# Fitting a nanobody to a TusA family sulfurtransferase

How does a binder grip a surface where greasy side chains lie among charged ones? That was the problem posed by our target, a sulfurtransferase of the TusA family from Zhenpiania hominis. Its site spanned a helix and neighboring strands, mixing phenylalanines and a leucine with lysines and glutamates. Every structure and binding outcome here was computed rather than measured.

The target sequence: MIQIDVRGCACPEPVIKTKKALEGDAAAVEVLVDNKIALQNIKRLASGKGWTFSFEKIDCYFKIIIEK

The starting nanobody: QVQLVESGGGSVQAGGSLRLSCAASGNTSTLAVMGWFRQGPGKEREGVASISTYLGDTYYTDSVKGRFTISQDNAKNTIYLQMNSLKPEDTAMYFCAGRRTDRGPYLRESYYDYWGRGTQVTVSS

A model of the two together, with the target as the first chain:
């Protein structure tokens, strides 16, 4: 599983990096974001592709798991 | 630790309305999904409605769609269940529940980590 840490990144960088990683061969990606806007946009990306989206709030950030 | 306290239950005639509240306290930021479950006489506990607290998405079992509305007040760490057009088959103990992971399915009780003690709703014909 590939991990992508995009905490501190401005829109739209979290979505762009997540999309690029998912276009590769990885079956699953872990994405760390620190805001709800990035969380929502990454969910929209995963839903548009029919991929599984889940997250957990960890202190001040979100850990997202996307599975193809 | 999270604590969930339900309120707003009671008795009402068929066709009536009730509003349930569930106040969360403790480490509430970990509650990614909250919801309502119910257990009728002689029945297994079933999911009624749930809400993704960070994303705002809502989910309902088919038998309550159009009649029940789940909502949240993030400032008070509280969710609500507005129950309209109540039927005798809605009679049940209603439980508030919460979970740390936002992942489907959203109405399956085995995925919920925290539970309230329940509030009784009785709908007479």
């Amino acid at each position: 599983m590939i991990q992508i840490d995009v905490r501190g990144c401005a829109c739209p960088e979290p979505v762009i990096k997540t999309k690029k990683a998912l276009e590769g061969d990885a079956a699953a990606v872990e994405v760390l974001v620190d805001n709800k806007i990035a969380l929502q946009n990454i969910k929209r990306l995963a839903s548009g592709k029919g991929w599984t989206f889940s997250f957990e709030k960890i202190d001040c950030y979100f850990k997202i798991i996307i599975e193809k | 630790q999270v604590q969930l306290v339900e309120s707003g239950g009671g008795s009402v005639q068929a066709g009536g309305s009730l509003r349930l509240s569930c106040a969360a306290s403790g480490n509430t930021s970990t509650l990614a999904v909250m919801g309502w479950f119910r257990q009728g006489p002689g029945k297994e506990r079933e999911g009624v409605a749930s809400i993704s607290t960070y994303l705002g998405d809502t989910y309902y079992t088919d038998s309550v769609k159009g009649r029940f509305t789940i909502s949240q007040d993030n400032a008070k760490n509280t969710i609500y269940l507005q129950m309209n057009s109540l039927k005798p088959e809605d009679t049940a103990m209603y439980f508030c529940a919460g979970r740390r992971t936002d992942r489907g399915p959203y109405l399956r009780e085995s995925y919920y980590d925290y539970w309230g003690r329940g509030t009784q709703v009785t709908v007479s014909s």

Numbering runs sequentially along each chain, without an antibody scheme. The nanobody initially met the target through Ala32 in CDR1, Tyr54, Leu55 and Asp57 in CDR2, and Asp102 and Arg103 in CDR3. Each design was built on the running best, beginning with this one.

## Design 1: D57E

D57E lengthened the CDR2 aspartate that formed a salt bridge with target Lys43. Its predicted effect on binding was favorable, and the change was kept. Glu57 made the same bridge, so perhaps the extra methylene let the charges meet more comfortably.

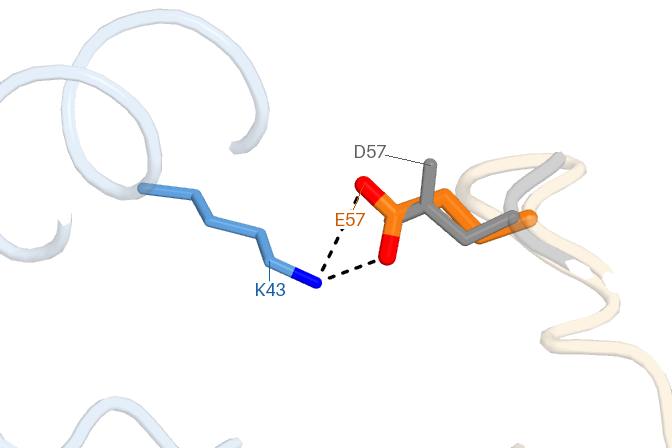
D57E beside target Lys43, with the old side chain gray, the new one orange and the target blue. Throughout, dashed lines are the polar contacts of just the one model drawn; a bond that most other predictions lack is treated as absent in the text.

## Design 2: A32G, D102T

A32G and D102T altered residues resting against target Phe55, with which Asp102 also shared a backbone hydrogen bond. These changes were predicted to disfavor binding strongly and were dropped. No reliable pose emerged, leaving the cause unclear.

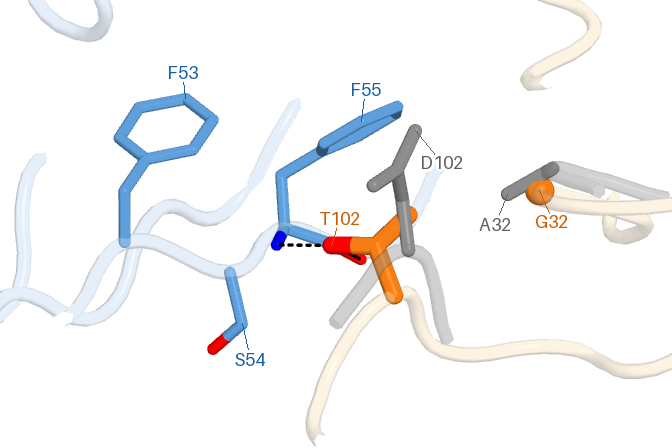
D102T and A32G near target Phe53, Ser54 and Phe55.

## Design 3: D102Y, G104P

D102Y put a ring in place of that same aspartate, while G104P changed a CDR3 residue without steady target contact. The computed outcome was a gain, giving a new running best.

Tyr102 preserved the backbone bond and lay against target Lys43, Phe53 and Phe55, although binder Arg103 lost its salt bridge to target Glu67. The ring probably buried more nonpolar surface, and proline may have stiffened the loop, but their contributions could not be separated.

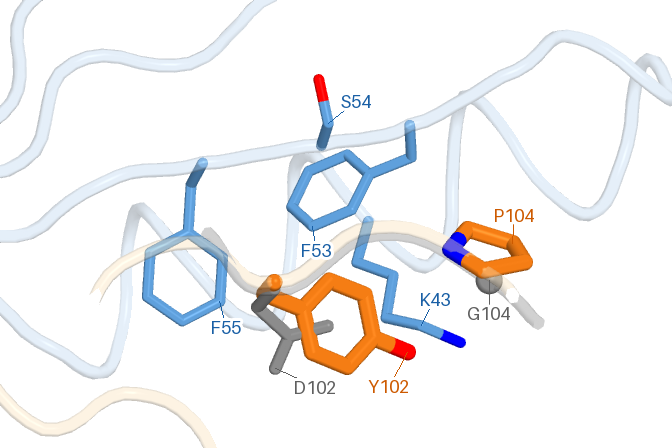
D102Y and G104P with target Lys43, Phe53, Ser54 and Phe55.

## Design 4: S29D, R100K, Y106F

S29D changed a CDR1 serine that grazed target Lys57 and Asp59. In CDR3, R100K replaced an arginine bridged to target Glu56, and Y106F altered a residue with no lasting contact. The modelled effect was favorable, and all three were carried forward.

Asp29 only brushed target Lys57, Lys100 gave up the bridge for glancing contact with target Phe55 and Glu56, and Phe106 stayed clear. These contacts did not explain the gain.

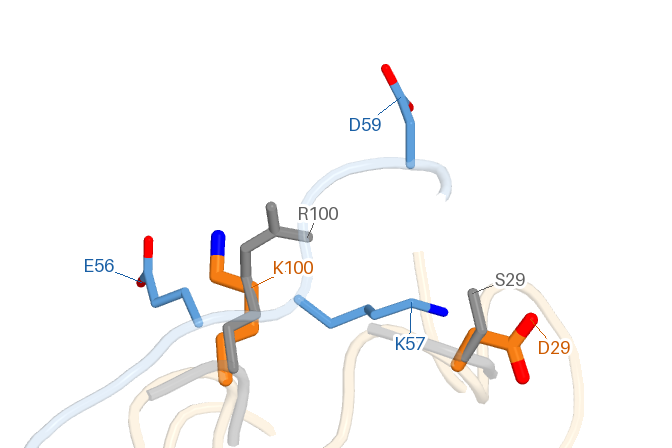
R100K and S29D near target Glu56, Lys57 and Asp59.

## Design 5: L55V, Y102N, R103Y

L55V shortened a leucine nestled among target Leu39, Gln40, Lys43 and Phe55. Y102N removed the ring beside target Phe53, and R103Y replaced an arginine lying on target Ser54. Together they strongly disfavored predicted binding and were discarded. The nanobody could not be placed confidently, possibly because two packing side chains had shrunk at once.

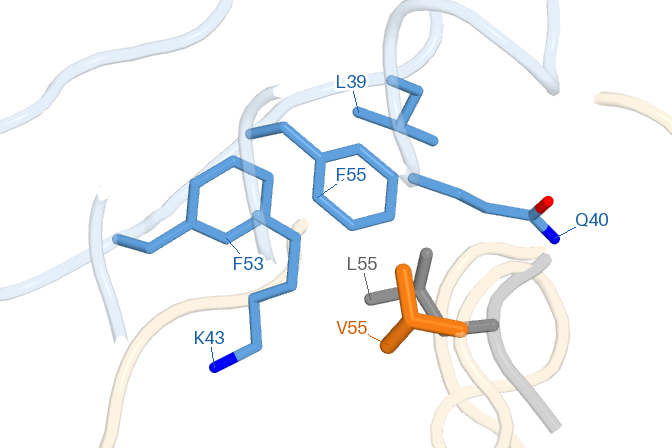
L55V among target Leu39, Gln40, Lys43, Phe53 and Phe55.

## Design 6: D29N, Y102L

D29N neutralized the aspartate near target Lys57, and Y102L replaced the ring against target Lys43, Phe53 and Phe55. The predicted outcome was a large loss, so the running best stood.

Leu102 held both phenylalanines and the backbone bond but missed Lys43. Asn29 remained peripheral, and binder Tyr54 picked up target Lys36. Hydrophobicity alone may have been insufficient at position 102, though the lost charge could also have mattered.

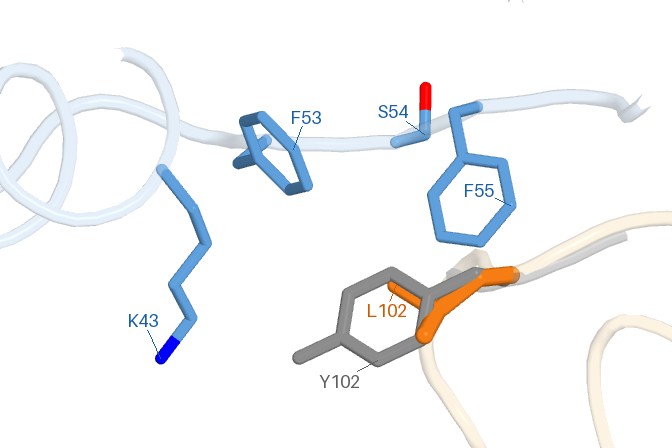
Y102L with target Lys43, Phe53, Ser54 and Phe55.

## Design 7: T101D, Y102W

T101D replaced a CDR3 threonine hydrogen-bonded to target Glu56, while Y102W enlarged the ring on target Lys43, Phe53 and Phe55. The computed effect was detrimental, and neither was kept.

Trp102 retained the tyrosine's contacts and added target Ser54. Asp101 still touched Glu56 but lost the hydrogen bond, and bringing two acids together may have outweighed any extra packing.

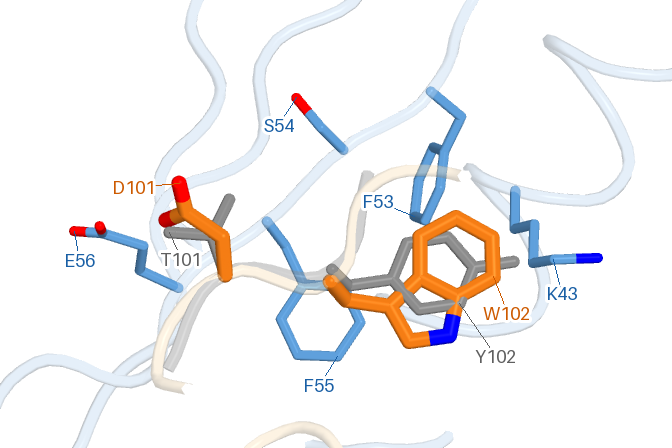
Y102W and T101D with target Lys43 and Phe53 through Glu56.

## Design 8: Y54F, L55K, Y102E

Y54F removed the hydroxyl from a ring touching target Phe55, Lys57 and Phe62. L55K and Y102E put charges at positions contacting target Lys43 and Phe55. The combination was expected to disfavor binding heavily and was set aside. There was no trustworthy pose, but burying charges against nonpolar surface was a plausible cost.

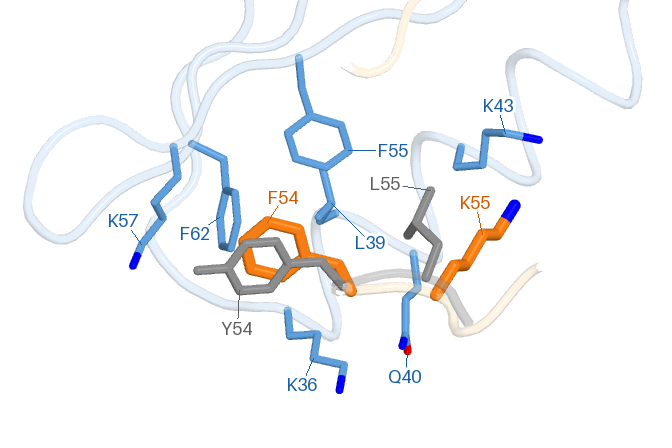
L55K and Y54F laid onto the earlier design's pose, near target Leu39, Lys43, Phe55 and Phe62.

## Design 9: Y54N

Y54N alone replaced the CDR2 ring against target Phe55, Lys57 and Phe62. Compared with the running best, the modelled outcome was a large loss, and the tyrosine stayed.

Asn54 no longer reached Phe55. Binder Asp29 and Lys100 gained hydrogen bonds to target Lys57, but these apparently could not make up for the ring's packing.

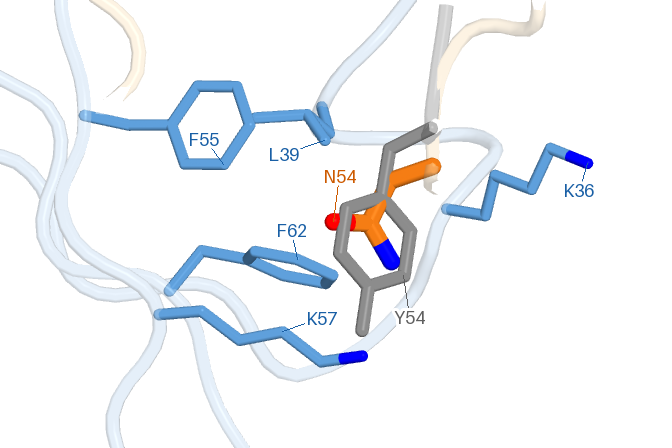
Y54N with target Lys36, Leu39, Phe55, Lys57 and Phe62.

## Design 10: A32G, Y54G, L55F

A32G and Y54G stripped away side chains touching target Phe55, while L55F enlarged the leucine between that residue and the helix. The predicted effect was severely detrimental, and the design was dropped. No dependable pose remained; hollowing out one spot while crowding another may have spoiled the fit.

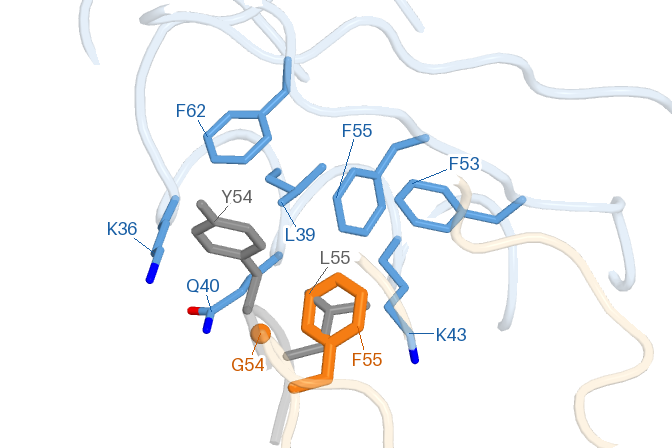
L55F and Y54G near target Leu39, Gln40, Lys43, Phe55 and Phe62.

## Design 11: Y54I, T101V, Y102F

Y54I and Y102F changed the tyrosines touching target Phe55, and T101V changed the threonine bonded to target Glu56. These changes disfavored computed binding and were not retained.

Ile54 kept the old contacts and added target Lys36, while Phe102 matched its predecessor's. Binder Arg103 regained its bridge to target Glu67, but Val101 lacked the hydrogen bond and Ala32 left target Phe55. Either loss could have contributed.

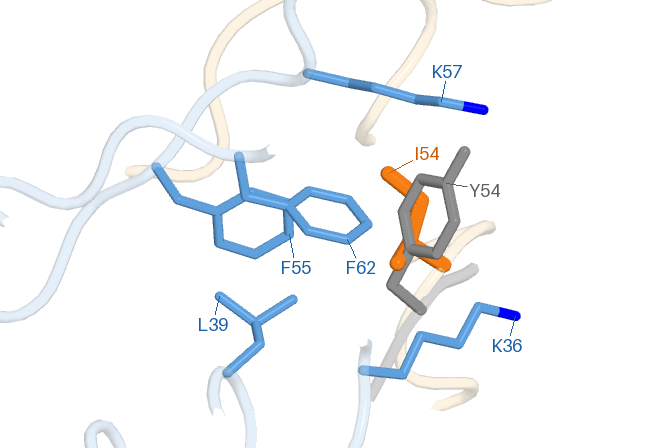
Y54I with target Lys36, Leu39, Phe55, Lys57 and Phe62.

## Design 12: A32I, Y54F

A32I added bulk and Y54F removed a hydroxyl, both at positions contacting target Phe55. The predicted outcome was a steep loss, leaving the running best unchanged.

Ile32 still met Phe55, but Phe54 lost it and touched target Lys36. Binder Leu55 lost target Leu39, although Arg103 again bridged to target Glu67. The larger isoleucine may have pushed CDR2 out of place.

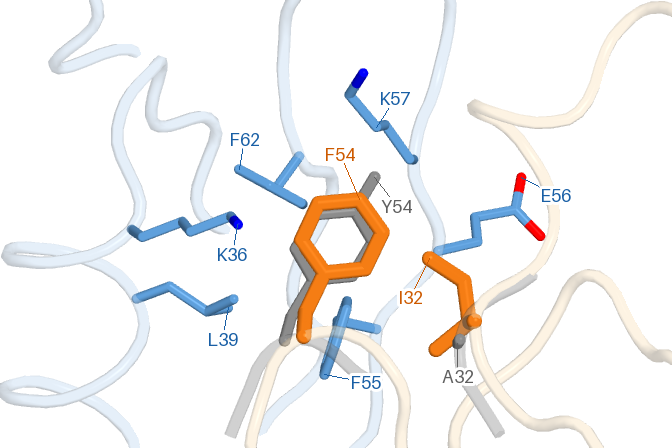
Y54F and A32I near target Lys36, Leu39, Phe55, Lys57 and Phe62.

## Design 13: L55D

L55D put an acid where leucine had contacted target Leu39, Gln40, Lys43 and Phe55. Its effect on modelled binding was strongly detrimental, and leucine was retained. This single change left no convincing pose, suggesting that the spot needed nonpolar packing despite the nearby lysine.

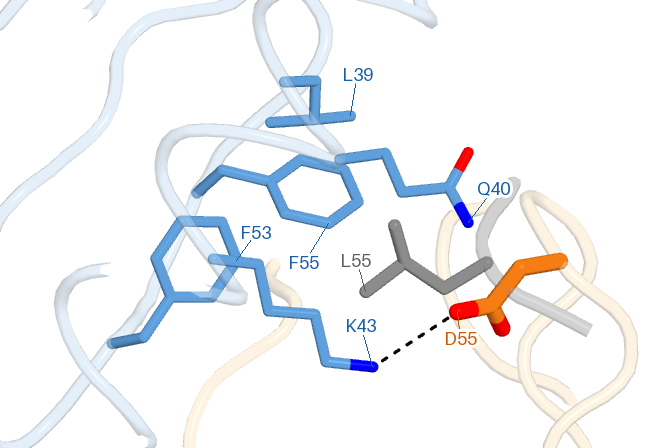
L55D among target Leu39, Gln40, Lys43, Phe53 and Phe55.

## Design 14: T30I, V33I, E57D

T30I and V33I altered CDR1 residues without steady contacts, while E57D shortened the glutamate paired with target Lys43. Their predicted influence was about neutral, and the running best stood.

Ile30 skimmed target Lys57, Ile33 stayed clear, and Asp57 made no bridge. Given the first design, we might have expected a loss; either the isoleucines compensated or the bridge mattered less by then.

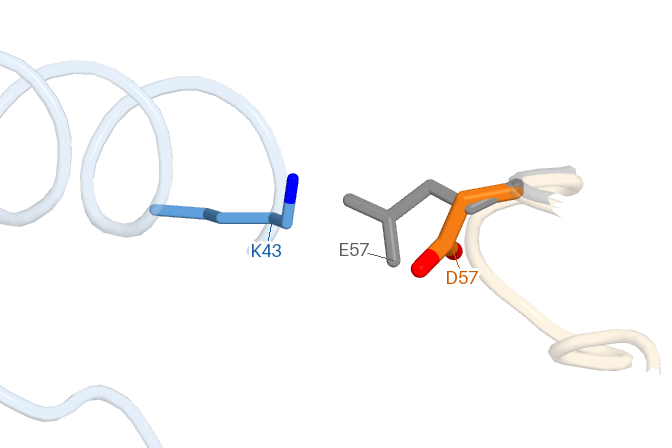
E57D beside target Lys43.

## Design 15: D29S, Y102D

D29S and Y102D restored starting residues, replacing the acid near target Lys57 and the ring on target Lys43, Phe53 and Phe55. The computed outcome was a large loss, and both were rejected.

Ser29 still grazed Lys57. Asp102 kept its packing and backbone bond with Phe55 but reached neither Lys43 nor Phe53, making the missing ring the likelier cause.

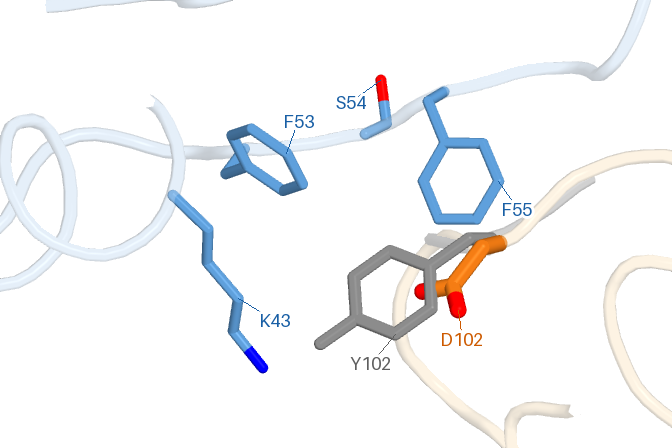
Y102D with target Lys43, Phe53, Ser54 and Phe55.

## Design 16: Y54F, T101A, R103Y

Y54F altered the ring on target Phe55, Lys57 and Phe62, T101A trimmed the partner of target Glu56, and R103Y replaced the arginine on target Ser54. The predicted effect was detrimental, and none was kept.

All three preserved their packing, and binder Asp29 gained a salt bridge to target Lys57. Ala101, however, lost the hydrogen bond, again hinting that the threonine hydroxyl was useful.

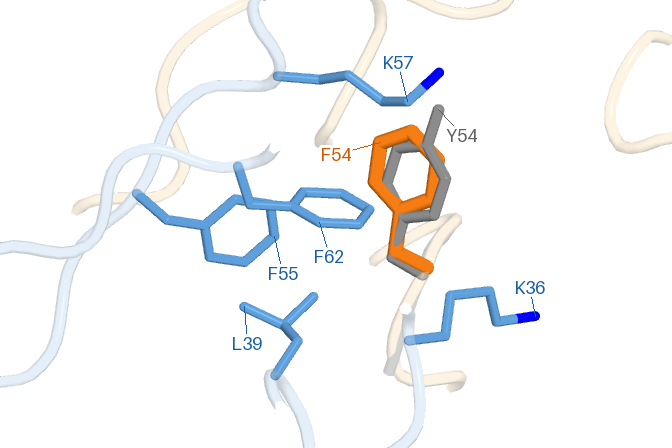
Y54F with target Lys36, Leu39, Phe55, Lys57 and Phe62.

## Design 17: D29S, Y102E, F106R

D29S removed the acid near target Lys57, Y102E replaced the ring on target Lys43, Phe53 and Phe55, and F106R charged a position without steady contact. These changes sharply disfavored predicted binding and were dropped.

Ser29 stayed marginal, Glu102 held only Phe55, and Arg106 came close to the positive Lys43. Lost packing and charge repulsion probably both played a part.

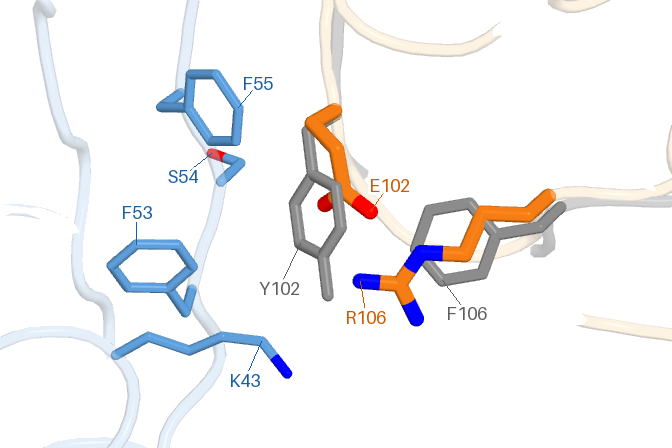
Y102E and F106R with target Lys43, Phe53, Ser54 and Phe55.

## What this target wants from a binder

The overall best was design 4, carrying S29D, D57E, R100K, D102Y, G104P and Y106F. It was predicted to bind far better than the start, with a confidently modelled interface.

Its sequence: QVQLVESGGGSVQAGGSLRLSCAASGNTDTLAVMGWFRQGPGKEREGVASISTYLGETYYTDSVKGRFTISQDNAKNTIYLQMNSLKPEDTAMYFCAGRKTYRPPFLRESYYDYWGRGTQVTVSS

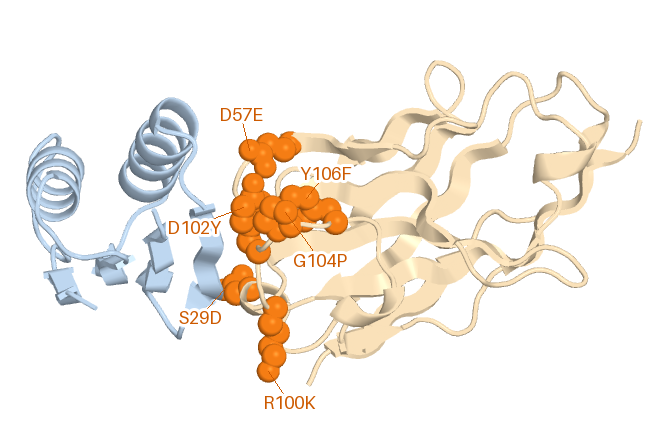
The final complex, with the target pale blue, the binder pale orange and side chains that differ from the start as orange spheres.

The predictions favored surrounding target Phe55 with closely fitting binder side chains: a small alanine at 32, tyrosine at 54, leucine at 55 and tyrosine at 102. Single changes supported Tyr54 and Leu55 most directly. Tyr102 also reached target Lys43 and Phe53 while its backbone bonded to Phe55. Other aromatic rings kept those contacts, but appeared only alongside other changes, in designs that fared worse.

Around that core, the favored binder offered Thr101 to hydrogen-bond with target Glu56, Glu57 to pair with target Lys43, and Arg103 to lie on target Ser54. Individual salt bridges seemed more expendable than core packing. The predictions argued against small polar or charged residues at binder positions 54, 55 and 102 and, more tentatively, against resizing Ala32, losing the Thr101 hydroxyl or placing a positive charge beside target Lys43.